Designing a minibinder against a bacterial YCII-related domain

This site on a bacterial YCII-related domain-containing protein poses a mixed chemical problem. Prolines and other nonpolar side chains lie among acidic and basic ones, so a binder must cover greasy surface without stranding charged groups away from water. All structures and outcomes here are computed predictions, not measurements.

Target sequence: MTHYLLSIYQPDGPPPSAEFLAPIMRDVEAVNAELRAAGAWVFAGGLHPPSTATVVRQKDDEMLMTDGPYVEGKEHIGGFTVIQAPDLDAALEWGRKLARATTLPIEVRPFQHGSFE

Starting binder: SDEEKAQQVRDLARMAVEKSRTDPEAREYYHRLFKLIAANQRRLGQEEVAEIAEEAVREIERLMQ

Backbone model:
């Protein structure tokens, strides 16, 4: 079993209303239920907008902090799901289900071996 | 089902266009969102959903003029 990070990408800006999001979230929760039933679900989270991010760096003996995300762009990660699957093909099928549920692109990226020991 | 998803996206598009009429910040967001949905659904061969999203983009763009 290998672990995969499934990341949802969405535009920057204030989130849609709860009414707008409700049917999407129902579809996402249905995929989550399938993941759990298959023993594939590990962890998931929604993220606040990139405007809430802070980049921390070490410069000499000081901490340097910069507001905003590390990568500037018109789209950003809005949430993620960590899953376990037997191979990339199985993980991509979970990604397809999430892409359908959200209508948004899903990045599927494998974790390095041994990351979940 | 595919038909249920298309109807869901039609309903979402309707809500987005209505909000865009009165809220300029929402208008900018939904413009970007439905462009992303359209591009993604075109890549997936989901032509009906993509067309719905593209029409929403056109309606929002008329509000920007």
């Amino acid at each position: 079993m290998t672990h995969y990070l499934l990341s949802i990408y969405q535009p920057d800006g204030p989130p849609p209303s709860a009414e707008f999001l409700a049917p999407i979230m129902r579809d996402v929760e249905a995929v989550n239920a399938e993941l759990r039933a298959a023993g594939a679900w590990v962890f998931a989270g929604g993220l606040h907008p990139p405007s809430t991010a802070t980049v921390v760096r070490q410069k000499d003996d000081e901490m340097l902090m910069t507001d905003g995300p590390y990568v500037e762009g018109k789209e950003h990660i809005g949430g993620f799901t960590v899953i376990q699957a037997p191979d990339l093909d199985a993980a991509l099928e979970w990604g397809r289900k999430l892409a359908r549920a959200t209508t948004l692109p899903i990045e599927v990226r494998p974790f390095q071996h041994g990351s979940f020991e | 089902s595919d038909e249920e998803k298309a109807q869901q996206v039609r309903d979402l598009a309707r809500m987005a266009v209505e909000k865009s009429r009165t809220d300029p910040e929402a208008r900018e967001y939904y413009h970007r969102l439905f462009k992303l949905i359209a591009a993604n659904q075109r890549r997936l061969g989901q032509e009906e959903v993509a067309e719905i999203a593209e029409e929403a983009v056109r309606e929002i763009e008329r509000l920007m003029q």

The binder presents its first two helices to the site. Each mutant is made from, and compared with, the best design so far, initially the starting binder.

1. Q: What does L36N, in helix 2, do? A: Predicted affinity falls, and the edit is dropped. Binder Leu36 packs against target Gln10, Glu75, Leu104 and Pro105, whereas Asn only hydrogen-bonds to Glu75. Although binder Leu33 gains contact with target Leu104, an amide seems a poor substitute for nonpolar bulk here.

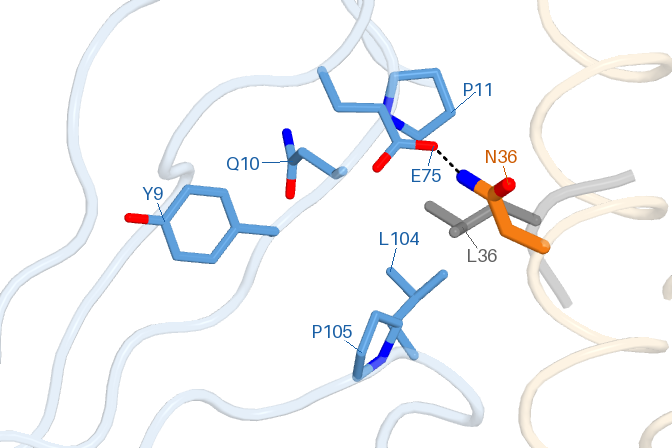
L36N near target Glu75, Leu104 and Pro105, with the old side chain gray, the new one orange and target residues blue. These views use one predicted model apiece and draw its polar contacts as dashes; the text counts only contacts that most of the models share.

2. Q: How does M15N/Y30N/R32N/N40Q, spanning helices 1 and 2, fare? A: It scores far below the start and is discarded. Originally, binder Met15 and Tyr30 cover target Phe20, Arg32 lies on target Pro11, and Asn40 hydrogen-bonds to the backbone of target Thr103. Small amides may cover these rings poorly, but the mutant cannot be placed reliably and no single edit can be blamed.

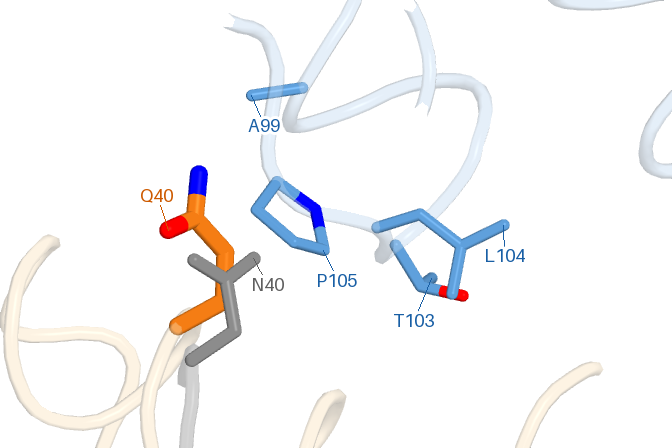
N40Q beside target Ala99, Thr103, Leu104 and Pro105.

3. Q: What follows from Q8R/L36A? A: The pair is expected to reduce affinity sharply and is not kept. Binder Gln8, in helix 1, hydrogen-bonds to target Asp27 and the Pro23 backbone. Arg might pair with the acid but is longer, while Ala removes most of binder Leu36's packing surface. With the pose uncertain, either could be responsible.

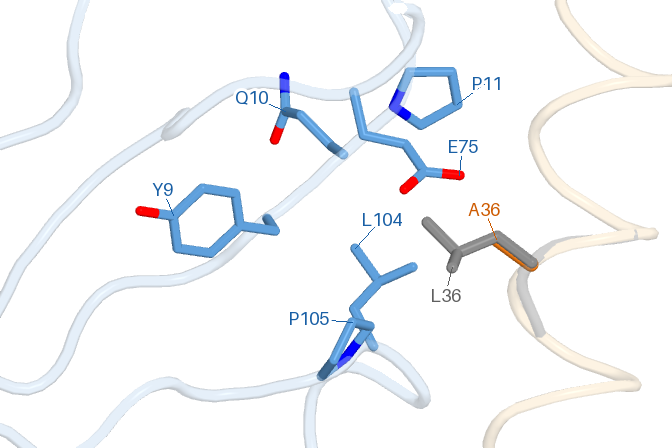
L36A laid onto the earlier pose, near target Glu75, Leu104 and Pro105.

4. Q: What is the effect of Y30R, in helix 2? A: Predicted affinity rises, making this the best design so far. Binder Tyr30 rests on target Phe20, while Arg merely grazes target Pro16. Elsewhere, binder Gln41 gains a hydrogen bond to the backbone of target Ala99. A small shift in pose may help, since the local contacts do not explain the gain.

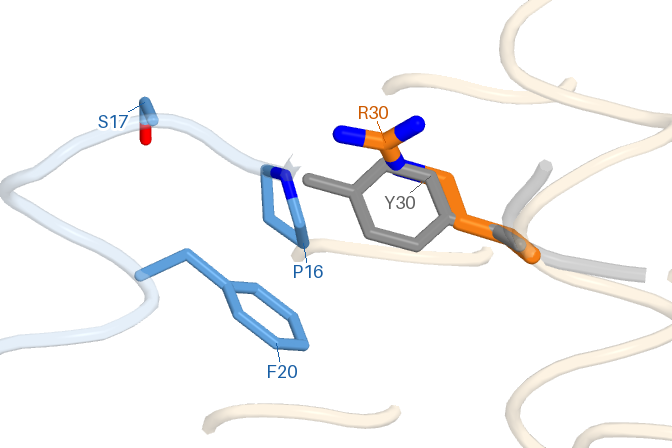
Y30R with target Pro16, Ser17 and Phe20.

5. Q: How does F34W/I37V, also in helix 2, compare? A: It ranks far worse and is set aside. Binder Phe34 contacts target Phe20, and binder Ile37 contacts target Thr103. Trp could crowd the first spot and Val underfill the second, though no dependable pose confirms either idea.

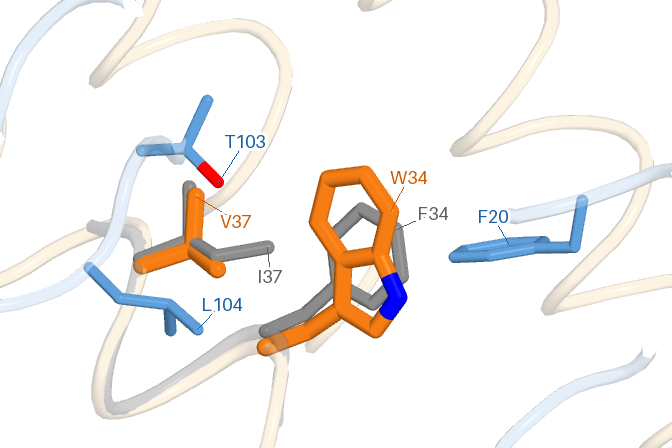
F34W/I37V laid onto the earlier pose, with target Phe20, Thr103 and Leu104.

6. Q: What happens with the aromatic pair Q8F/L44Y? A: It is predicted to destabilize the complex greatly and is dropped. Phe cannot make binder Gln8's hydrogen bonds, and Tyr puts a large ring where binder Leu44, in helix 2, meets the small target Ala99. Both are plausible costs, but the new contacts are unresolved.

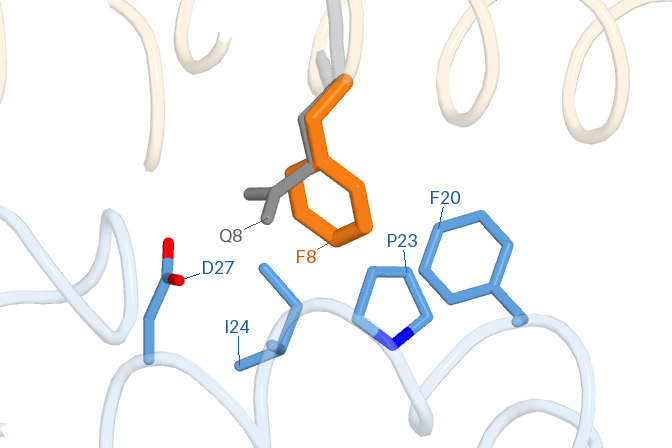
Q8F laid onto the earlier pose, near target Pro23, Ile24 and Asp27.

7. Q: What about Q41F/Q46M, in helix 2 and the following loop? A: This mutant ranks better, and both edits join Y30R in the best design so far. Binder residue 41 trades its hydrogen bond for packing on target Thr103, and Met46 settles against target Arg100, which Gln only brushed. Binder Asn40 now bonds to the target Ala99 backbone and packs on Thr103, while binder Leu44 reaches target Arg96. Binder Lys5 loses target Ala101, and binder Gln8 its bond to target Pro23. The added nonpolar cover probably outweighs these losses, though the two edits cannot be separated.

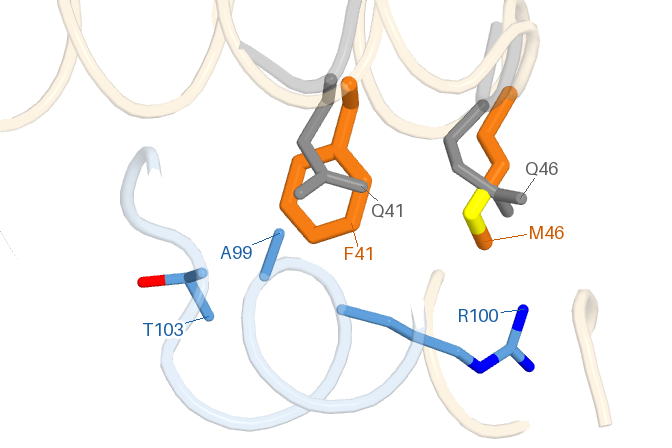
Q41F/Q46M with target Ala99, Arg100 and Thr103.

8. Q: Where does M15I/E28A rank? A: It scores below the best design so far and is not retained. Binder Met15 spans target Glu19 and Phe20, but the shorter, branched Ile reaches only Glu19. Binder residue 28, in helix 2, has no lasting target contact in either form, so losing the ring contact is the likelier cause.

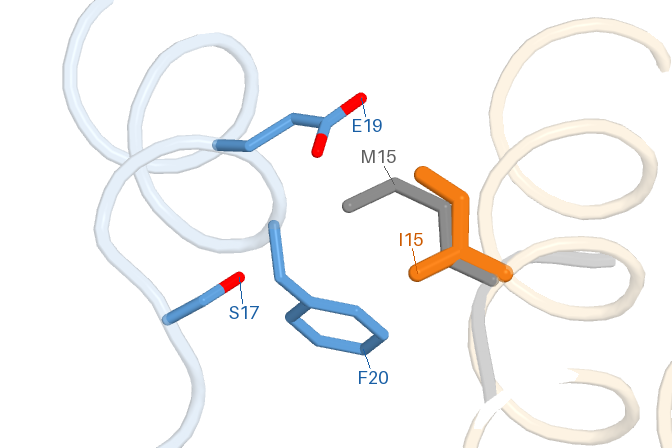
M15I beside target Glu19 and Phe20.

9. Q: What comes of Q8F/L12F/I37M/R43E? A: Predicted affinity falls steeply, and the edits are discarded. Binder Leu12, in helix 1, fits against target Phe20 and Ile24, where new rings at 8 and 12 may crowd each other. Met also reshapes the contact with target Thr103, while binder Arg43 has no steady partner to lose. No trustworthy pose distinguishes these effects.

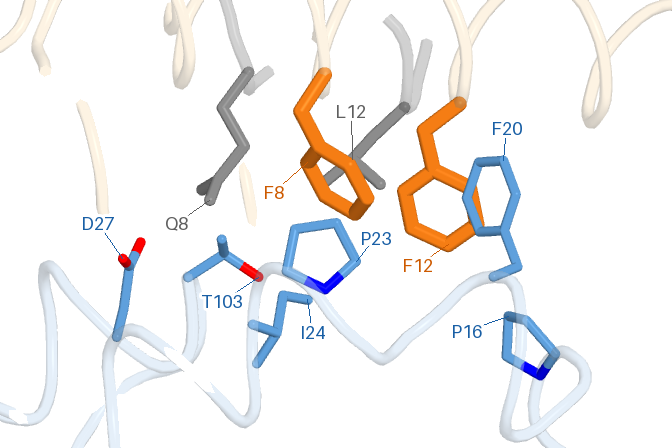
Q8F/L12F near target Phe20, Pro23, Ile24 and Asp27.

10. Q: How does K5R/L12Y/R32E/L36V perform? A: It ranks much worse, with no reliable pose, and is dropped. The edits alter binder Lys5's salt bridge with target Asp27, enlarge Leu12, shorten Leu36 and reverse the charge of Arg32, which lies on target Pro11 and Lys74. Any of these could contribute.

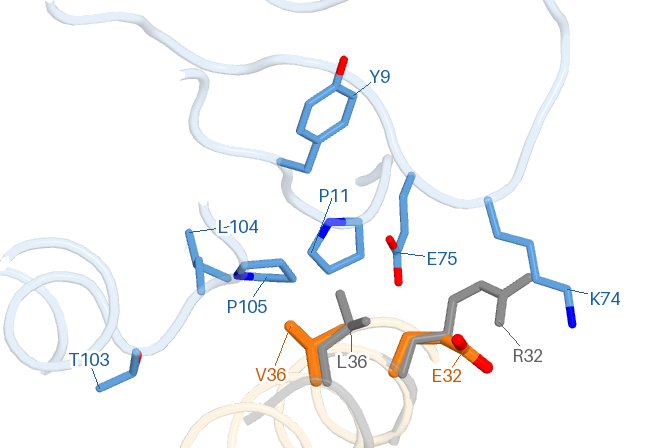
R32E/L36V near target Pro11, Lys74, Glu75 and Leu104.

11. Q: What does L36I/L44R do to helix 2? A: A large drop in affinity is predicted, so neither edit stays. Ile moves the branch point of binder Leu36, which fits against target Pro11, Glu75 and Leu104. Arg replaces a leucine lying on target Arg96, Ala99 and Arg100, inviting repulsion. Both explanations are tentative, as the mutant's placement is uncertain.

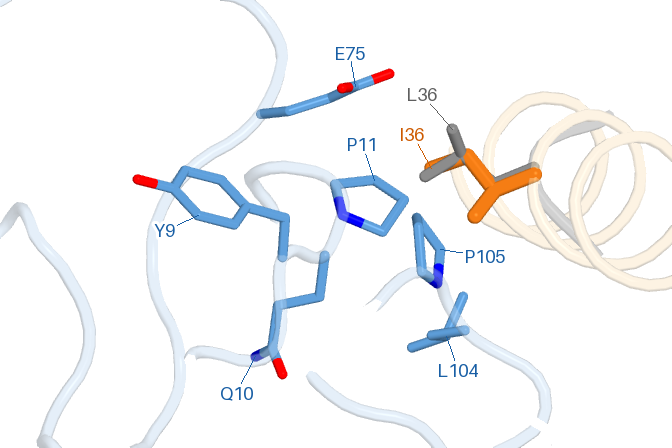
L36I laid onto the earlier pose, near target Pro11, Glu75 and Leu104.

12. Q: What is the result of D11E, in helix 1? A: Predicted affinity is essentially unchanged, and the binder keeps Asp11. Neither acid makes a steady target contact, which probably explains why an extra methylene matters so little.

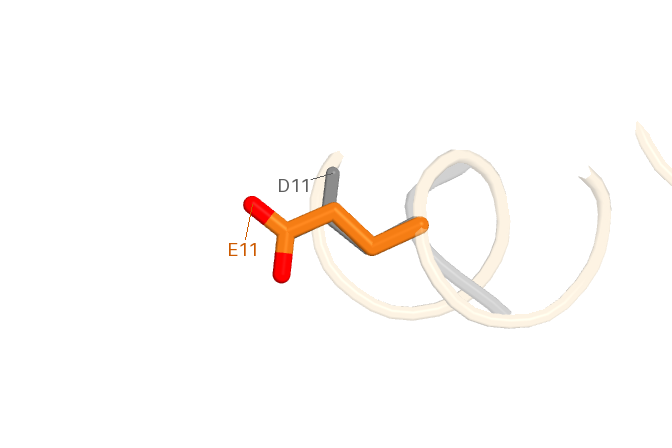
D11E, with no target residue close enough to draw.

13. Q: How does M15F/F41H turn out? A: It scores far below the best design so far and is discarded. Rigid Phe may not follow binder Met15's path across target Glu19 and Phe20, and His offers target Thr103 a smaller, more polar ring than binder Phe41 does. The model settles on no convincing pose, leaving the cause open.

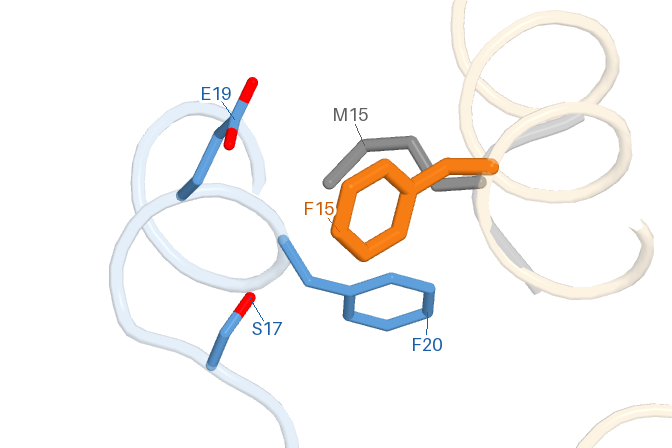
M15F beside target Glu19 and Phe20.

14. Q: What follows from E3P/L12M/R30Y/I52V, spread over all three helices? A: The set is expected to enhance affinity and becomes the best design so far. Binder Met12 keeps leucine's contacts with target Phe20 and Ile24 and also reaches Thr103. Restored Tyr30 covers target Pro16 and Phe20, and binder Glu25 regains target Pro14. Binder residues 3 and 52 make no steady target contact before or after. Binder Ser1 and Asp2 lose polar links to target Arg100, as does binder Gln8 to target Asp27. Broader packing plausibly compensates, but Tyr30 earns no individual credit, since Arg ranked better in mutant 4.

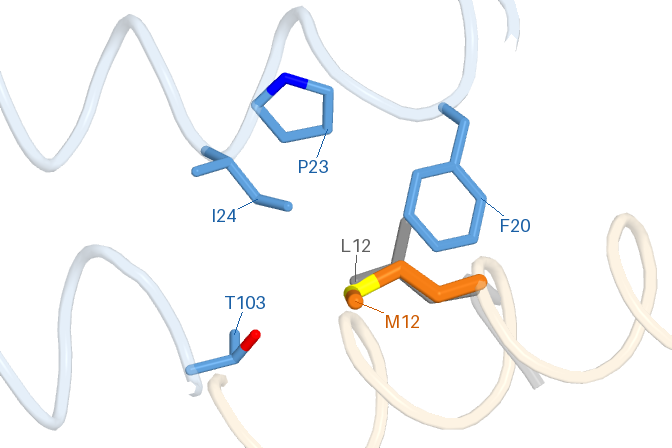
L12M among target Phe20, Ile24 and Thr103.

15. Q: What is the outcome of M15Q/L33A/N40D/L44I? A: Predicted affinity drops sharply, and none of the edits is kept. Binder Gln15 only skims target Glu19 and Phe20, and Ala33 loses target Phe20 and Leu104 while hardly reaching Pro11. Binder Asp40 bonds to the target Leu104 backbone instead of Ala99 and Thr103, as expected of a side chain that can accept but not donate. Binder Ile44 loses target Ala99, and binder Lys5 sits near the like-charged target Arg100. These costs probably accumulate.

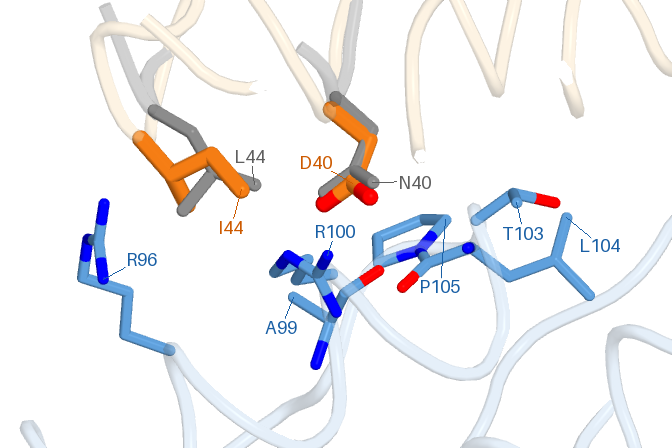
N40D/L44I near target Arg96, Ala99, Arg100, Thr103 and Leu104.

16. Q: How does Y30W/F34R compare? A: It is predicted to destabilize the complex markedly and is dropped. Binder Trp30 holds target Phe20 but loses Pro16, and Arg34 gives up phenylalanine's contact with Phe20. Binder Met15, Glu25 and Phe41 also lose target Glu19, Pro14 and Arg100, respectively. Binder Gln8 regains its bond to target Asp27, apparently too little to offset the thinner packing.

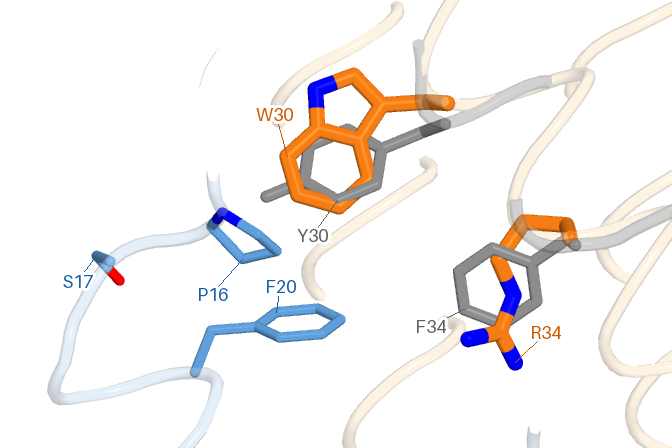
Y30W/F34R near target Pro16 and Phe20.

The best design overall is mutant 14, which differs from the start by E3P/L12M/Q41F/Q46M/I52V. It ranks far better than the start, and its interface is predicted with confidence.

Final binder: SDPEKAQQVRDMARMAVEKSRTDPEAREYYHRLFKLIAANFRRLGMEEVAEVAEEAVREIERLMQ

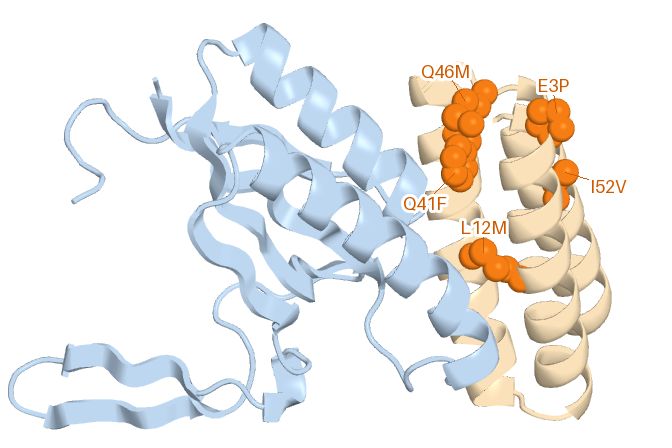
The final complex, with the target pale blue, the binder pale orange and side chains that differ from the start as orange spheres.

The predictions favor broad, closely fitted nonpolar cover. Target Phe20 is surrounded by flexible binder Met12 and Met15, together with Leu33, Phe34 and Tyr30, although position 30 also accepts Arg. Binder Tyr29 and Arg32 lie on target Pro11, while Leu36 and Ile37 meet target Leu104 and Thr103, respectively. Binder Phe41, Leu44 and Met46 shield the stretch around target Arg100. The polar contacts that persist are binder Lys5's salt bridge with target Asp27 and backbone bond to Arg100, and binder Asn40's hydrogen bonds to the target backbone.

The predictions argue against Asn at binder position 36, and every other replacement of that leucine also sits in a poorer mutant. With less certainty, because these edits come in groups, they disfavor rings at binder positions 8, 12 and 15, shortening at 15 or 33, altering Asn40, and positive charge at 34 or 44.